How does a protein grip a surface where oily helical side chains lie between a strand's polar backbone and loops carrying acidic groups? It has to cover the greasy parts without stranding polar atoms away from water. That is the problem posed to a nanobody by this site on a DUF2007 domain-containing protein from Bacteroidales.

The target sequence: MSELKTVAKFADPMLASISQGLLESNGIRAEIFGEVSSYPSFNVAEQDIELKVNAEDYDSALSILAASDKAE

The starting nanobody: QVQLQESGGGLVQAGGSLRLSCKASGIGSRISLMTWYRQAPGKERELVALIFGGSLTRTVDSVKGRFTISRDNVQNTVYLEMNNLKPEDTAVYYCNAYVFREMTSYWGQGTQVTVSS

Backbone model:
């Protein structure tokens, strides 16, 4: 059973989806967890959506998200 | 003490252009995902464009080819170049910085863009 580790937390499901796409285009499997708030707001305290990767991929995933020079 | 300040909004006629700026103070060299959102009256906030720590960008289909996001990591400033503006682009535009190490999102107060026909 692979251990999942949270690489990012978002309030916006589109940010999670785009970040997941970036990771997967770089060969890292990523899964999105959590519920979208039904209350439309820019509230910084509502980061309910977690993007998770296998623990062994965590450092690589952060590096890809932080560097972001590799599209697709 | 990260603070984001948007500027560059205003009133413009359809077909016109504006350049929004978002200056992040207190962020230092922390790596972040920078995003522009907008919210029109009576509507939900919507994503407009984003730029990861380097040069990777994404824009939503409704503004693709008209809006360009860029960033200056030395000045910690993100720009949104908006061309060929349409009345439906009228909204308050907010910038957001998601700092990966902190897993924390920071918001600006917003800047109004009004496009008249």
């Amino acid at each position: 059973m692979s251990e999942l580790k949270t690489v990012a937390k978002f309030a916006d499901p589109m940010l999670a989806s785009i970040s997941q796409g970036l990771l997967e285009s770089n060969g890292i499997r990523a899964e999105i967890f959590g519920e979208v708030s039904s209350y439309p707001s820019f509230n910084v305290a509502e980061q309910d959506i977690e993007l998770k990767v296998n623990a062994e991929d965590y450092d690589s995933a952060l590096s890809i998200l932080a560097a972001s020079d590799k599209a697709e | 003490q990260v603070q984001l300040q948007e500027s560059g909004g205003g009133l413009v006629q359809a077909g016109g252009s504006l350049r929004l700026s978002c200056k992040a103070s207190g962020i230092g060299s922390r790596i972040s995902l920078m995003t522009w959102y907008r919210q029109a009256p009576g509507k939900e906030r919507e994503l407009v464009a984003l730029i990861f720590g380097g040069s990777l960008t994404r824009t939503v289909d409704s503004v693709k080819g008209r809006f360009t996001i860029s960033r200056d990591n030395v000045q910690n400033t993100v720009y949104l170049e908006m061309n060929n503006l349409k009345p439906e682009d009228t909204a308050v535009y907010y910038c957001n910085a998601y700092v990966f190490r902190e897993m924390t999102s920071y918001w600006g107060q917003g800047t109004q863009v009004t496009v008249s026909s």

Every structure and outcome here is a computed view of the interface, not a laboratory measurement. Numbering runs sequentially along each chain, without an antibody scheme. Each trial alters the parent sequence, the best design so far.

What happens with L33D/L56V, when the binder's Leu33 in CDR1 rests on target Phe10 and Leu15, and its Leu56 in CDR2 has no steady partner? Predicted binding is about the same, so the parent sequence stays. The pose shifts, and Asp33 hydrogen-bonds to target Ser68 while approaching the like-charged Asp69. Val56 remains unengaged. New hydrogen bonds, including those from binder Ser32 to the target backbone, may offset the lost packing.

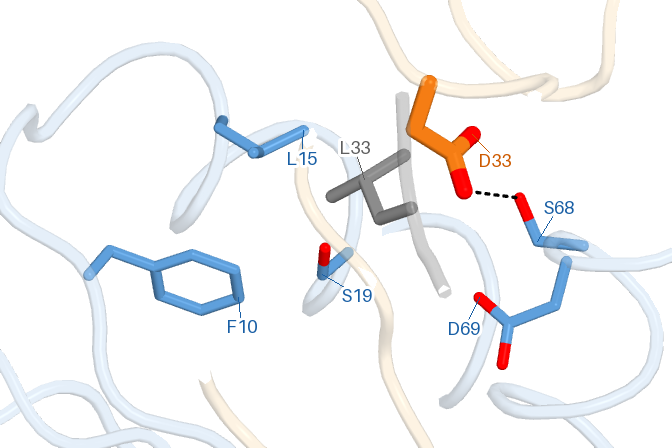
L33D with target Phe10, Leu15, Ser68 and Asp69; close-ups show the old side chain in gray, the new one in orange and target residues in blue. In every panel, a dashed line is a polar contact in that particular model; the text counts only contacts that most of the models share.

Met103 in the binder's CDR3 lies along target Thr6, Val7 and Lys9, so what does M103N do? This swap is predicted to diminish binding. Asn103 hydrogen-bonds to the backbone of target Lys9, but that apparently cannot replace the strand coverage given by a long, flexible methionine.

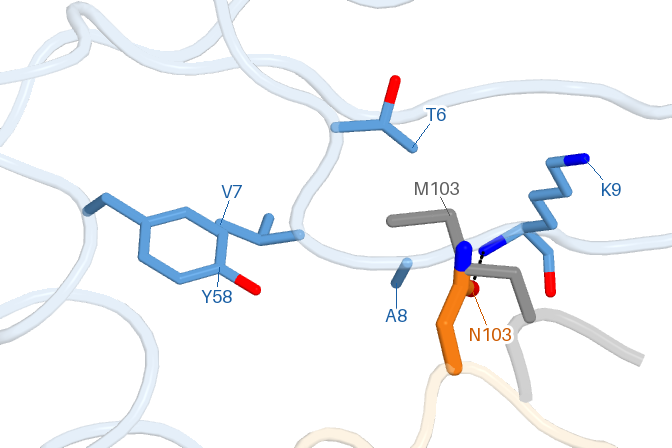
M103N beside the target strand from Thr6 to Lys9.

And F100V, at a CDR3 ring that leans on target Leu65? Here too the swap is predicted to diminish binding. Val100 still reaches that leucine, but binder Ile31 and Leu33 lose target Ala66 and Phe10, respectively. The ring's bulk may help seat the neighboring loop.

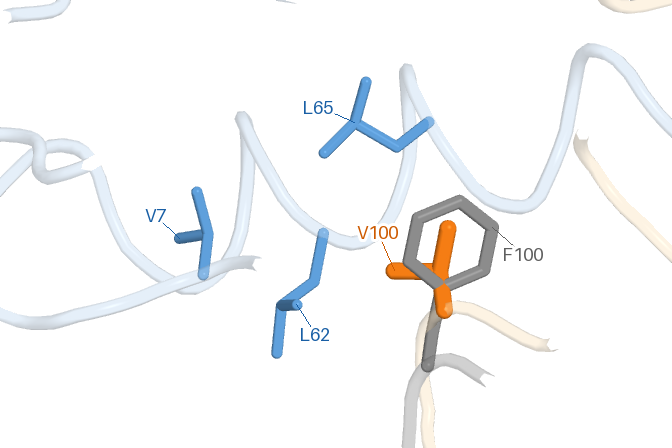
F100V with target Val7, Leu62 and Leu65.

What follows from F52P, where the CDR2 phenylalanine meets target Ile18, Ser19, Leu22 and Leu65? It is predicted to diminish binding sharply. No reliable bound arrangement emerges, so we can only infer that proline removes helix packing or distorts the loop's backbone.

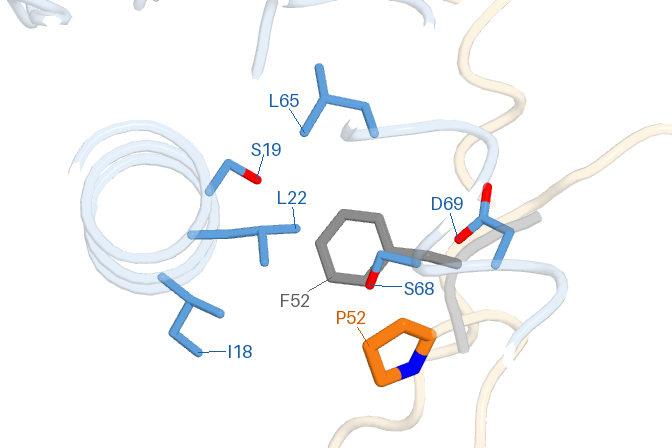
F52P with target Ile18, Ser19, Leu22 and Leu65.

Suppose we make I31T, at a CDR1 isoleucine that sits against target Ala66: which way does it go? The swap is predicted to boost binding and enters the parent sequence. The pose shifts, and Thr31 only grazes target Asp69. Binder Ser32 now hydrogen-bonds to the backbone of target Leu65, while binder Leu50 and Phe100 gain target Met14 and Phe10. A smaller, polar residue probably lets the whole face settle differently, though binder Tyr37 loses its hydrogen bond to target Asp12.

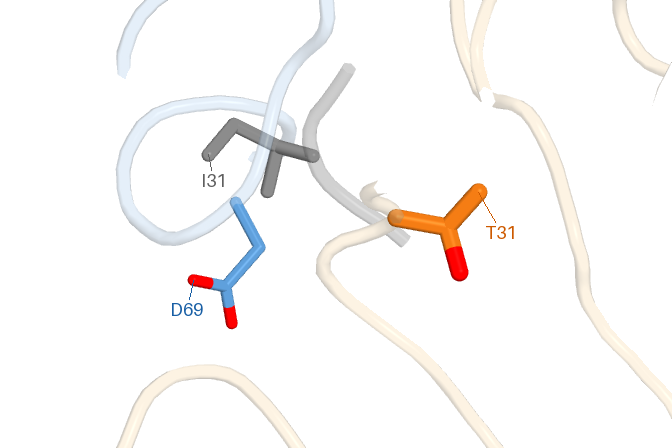
I31T near target Asp69, with the old binder laid onto the new pose.

How does F100V fare on this parent sequence, where the ring touches target Ala8, Phe10 and Leu65? It is predicted to diminish binding greatly. Val100 contacts target Leu65 and Ala66 but leaves the strand, and binder Leu50 and Phe52 lose some helix packing. Valine seems too short to bridge strand and helix.

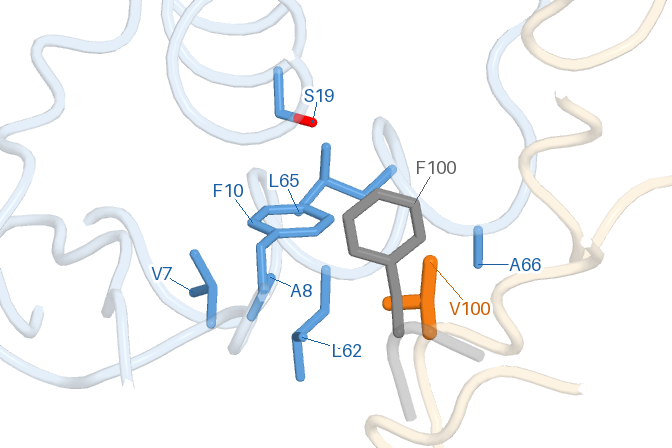
F100V with target Ala8, Phe10, Leu65 and Ala66.

What about F52I, trading the ring against target Ile18, Ser19 and Leu22 for a branched chain? Predicted binding hardly moves, and the swap is not kept. Ile52 holds the same partners, while binder Leu56 gains target Leu22 and binder Arg58 hydrogen-bonds to target Ser17. Nonpolar bulk appears to suffice here without aromaticity.

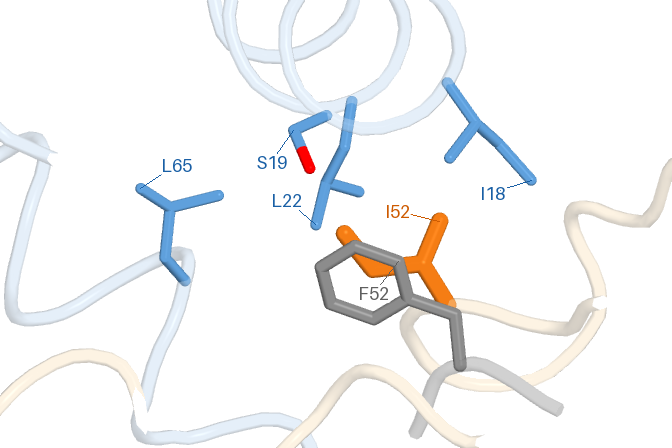
F52I with target Ile18, Ser19 and Leu22.

Where does G28N/S105D lead, given that Gly28 in CDR1 has no lasting contact and Ser105 in CDR3 hydrogen-bonds to target Gln47? The pair leaves predicted binding essentially unchanged and is set aside. Asn28 finds no partner, and Asp105 preserves the bond. In a shifted pose, binder Tyr37 regains target Asp12 while the contacts gained with Thr31 disappear, plausibly an even trade.

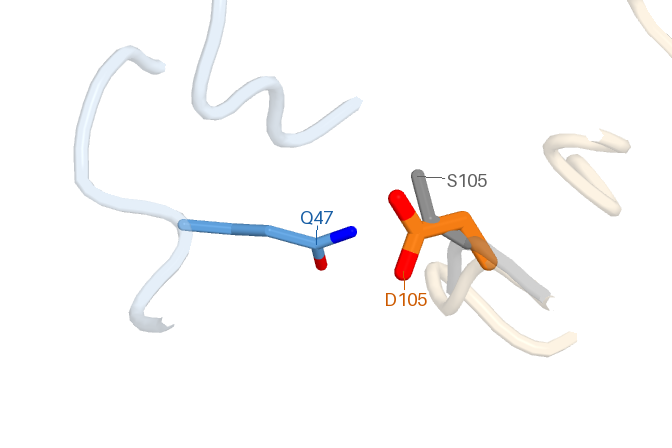
S105D beside target Gln47.

Arg58 in CDR2 lies against target Ile18, so what would you expect of R58K? The prediction is level, and arginine stays. Lys58 meets the same isoleucine, probably because both side chains offer a hydrocarbon stretch behind their positive charge.

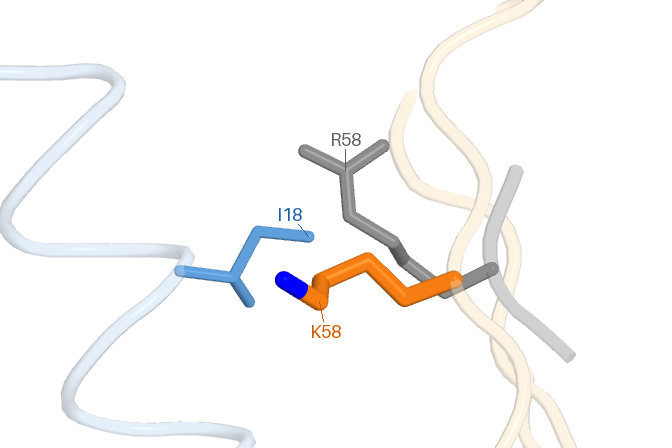
R58K beside target Ile18.

In CDR3, Tyr98 covers target Ala8, Lys9 and Phe10 and hydrogen-bonds to the Lys9 backbone, while binder Ser105 bonds to target Gln47. What does Y98D/S105T bring? Together the swaps are predicted to diminish binding severely, and no dependable pose is found. Replacing a broad ring with a short, charged group is the likelier cause, although this trial cannot separate the two swaps.

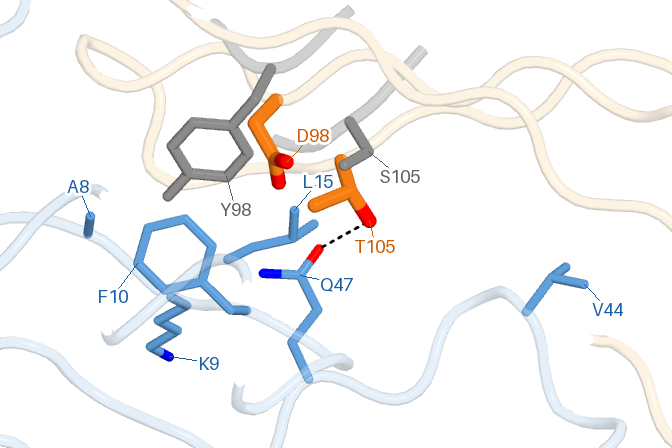
Y98D/S105T with target Ala8, Lys9, Phe10 and Gln47.

What if Y98W alone replaces that strand-covering tyrosine with another aromatic residue? This is also predicted to diminish binding severely, again without a trustworthy pose. Aromaticity alone seems insufficient: tryptophan is larger and lacks the hydroxyl, and either difference could matter.

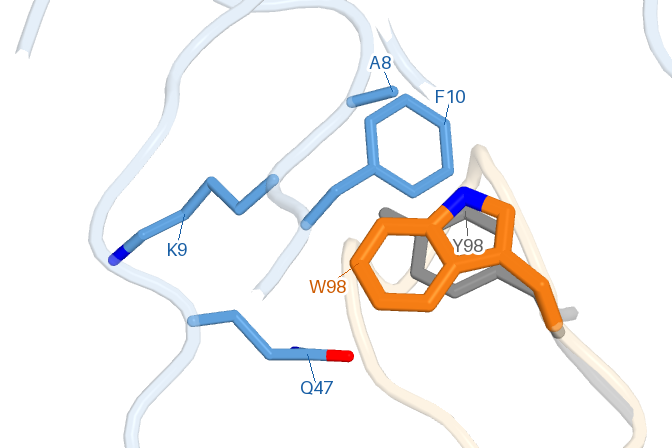
Y98W laid onto the earlier design's pose, with target Ala8, Lys9, Phe10 and Gln47.

How about T35Y/G53L, enlarging a CDR1 threonine that brushes target Leu15 and a CDR2 glycine that brushes target Ser68 and Asp69? The combination is predicted to diminish binding. Tyr35 only skims target Ala11 and Leu15, and Leu53 skims target Leu22 and Leu65. The pose moves, giving binder Arg58 a salt bridge to target Asp12 but pulling binder Phe52 off target Ser19 and Leu22. Bulk at either position may displace the existing fit.

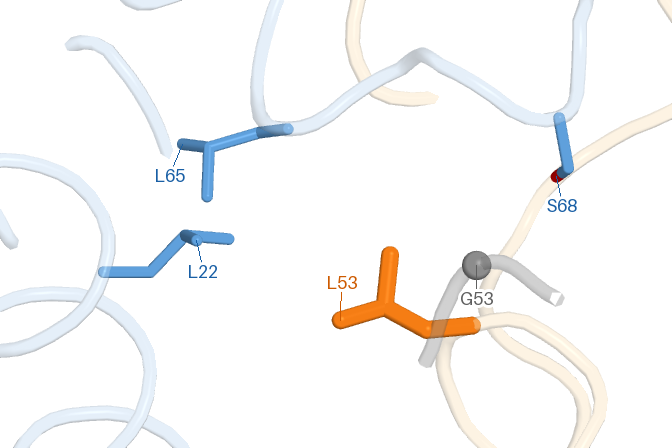
G53L with target Leu22, Leu65 and Ser68.

What comes of F52I/G54R in CDR2, where Phe52 sits on target Ile18, Ser19 and Leu22, and Gly54 has no steady partner? The pair is predicted to boost binding, and both swaps join the parent sequence. Ile52 keeps those contacts, and binder Leu56 gains target Gly21 and Leu22. Since F52I alone changes little, Arg54 appears to contribute, at least alongside isoleucine. It makes no lasting contact, so the reason is uncertain; it might restrain the loop or attract this acidic target from a distance.

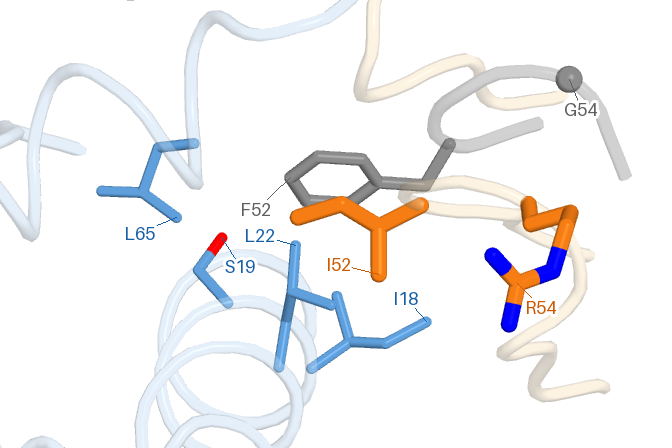
F52I/G54R with target Ile18, Ser19, Leu22 and Leu65.

With binder Leu56 now against target Ile18, Gly21 and Leu22, what does L56F do? This swap is predicted to diminish binding markedly. Phe56 retains target Ile18 and Leu22 but loses Gly21, and binder Leu50 and Ile52 come away from target Met14 and Ile18. The rigid ring probably fits poorly against the helix and unsettles its neighbors.

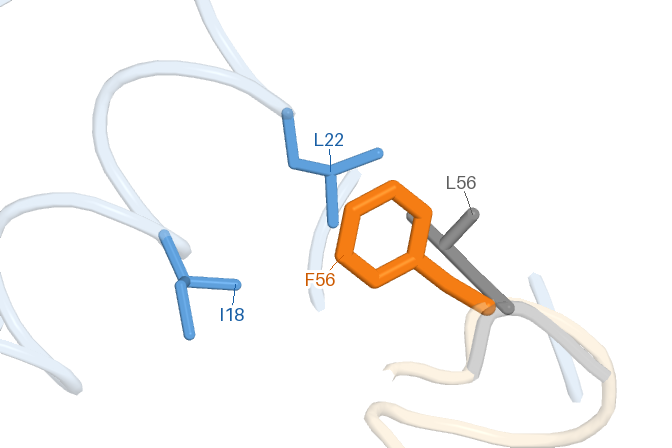
L56F with target Ile18 and Leu22, the old binder laid onto the new pose.

Binder Thr31 shares a backbone-to-backbone hydrogen bond with target Ser68, so how does T31S play out? Binding is predicted to stay about the same, and threonine is retained. Ser31 just brushes target Asp69. The tie fits the idea that a small, polar residue here matters more than any particular contact.

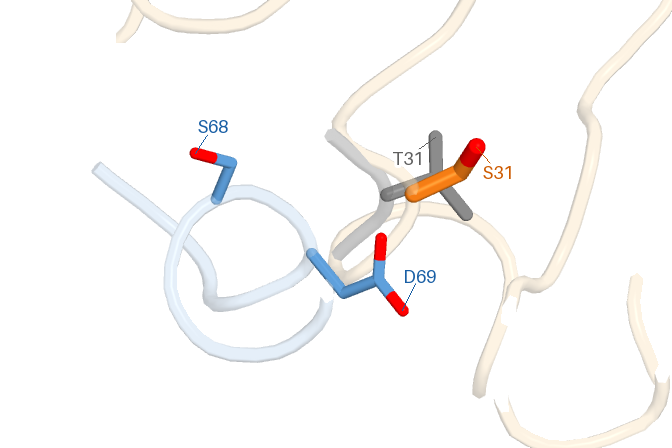
T31S with target Ser68 and Asp69.

And L56I/T59D in CDR2, where Leu56 meets target Ile18, Gly21 and Leu22, and Thr59 lightly touches target Met14? Predicted binding holds steady, so the parent sequence stands. Ile56 keeps target Ile18 and Leu22, and Asp59 remains peripheral. Isoleucine also gives up target Gly21, which suggests that phenylalanine's penalty comes from its size or shape more than from that lost contact.

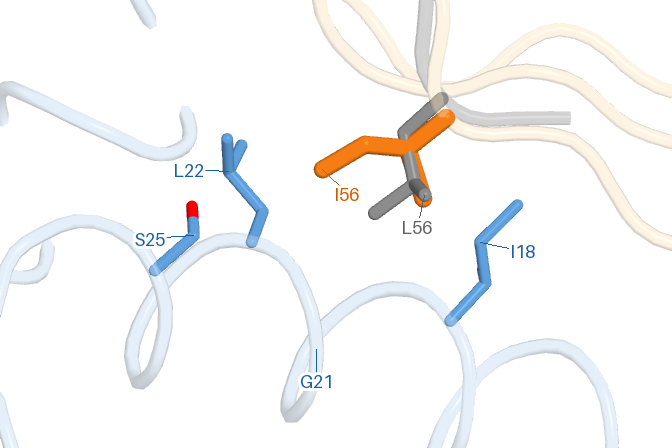
L56I with target Ile18, Gly21, Leu22 and Ser25.

The best design overall carries I31T/F52I/G54R. These swaps are predicted to boost binding greatly over the start, with moderate confidence in the modelled interface.

Its sequence: QVQLQESGGGLVQAGGSLRLSCKASGIGSRTSLMTWYRQAPGKERELVALIIGRSLTRTVDSVKGRFTISRDNVQNTVYLEMNNLKPEDTAVYYCNAYVFREMTSYWGQGTQVTVSS

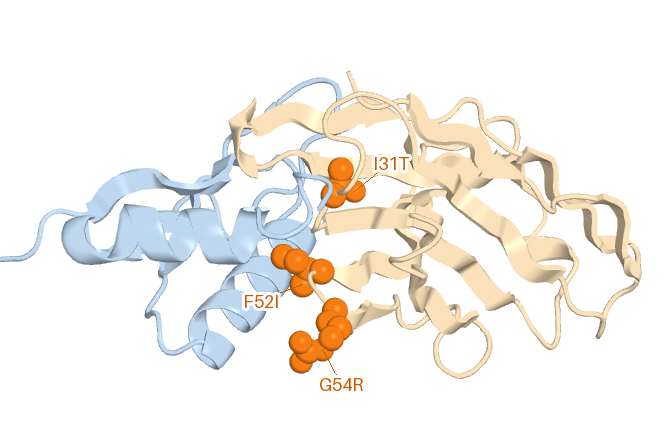
The whole final complex, with the target in pale blue, the binder in pale orange and the side chains changed by I31T/F52I/G54R as orange spheres.

So what does this target want? Along its strand from Thr6 to Phe10, the predictions favor a binder with Tyr98 for packing and a backbone hydrogen bond, Phe100 to bridge to the helix at target Leu65, and a long, nonpolar Met103. Against the target helix bearing Ile18 and Leu22, they favor isoleucine or phenylalanine at binder position 52, a branched aliphatic residue at 56, and arginine or lysine at 58. At the binder's rim, they favor a small, polar residue at 31 and Arg54 alongside Ile52. They disfavor proline at 52, phenylalanine at 56, tryptophan at 98 and the shorter residues tried at 100 and 103. On the less direct evidence of paired swaps, they also disfavor aspartate at 98 and added bulk at 35 and 53 together.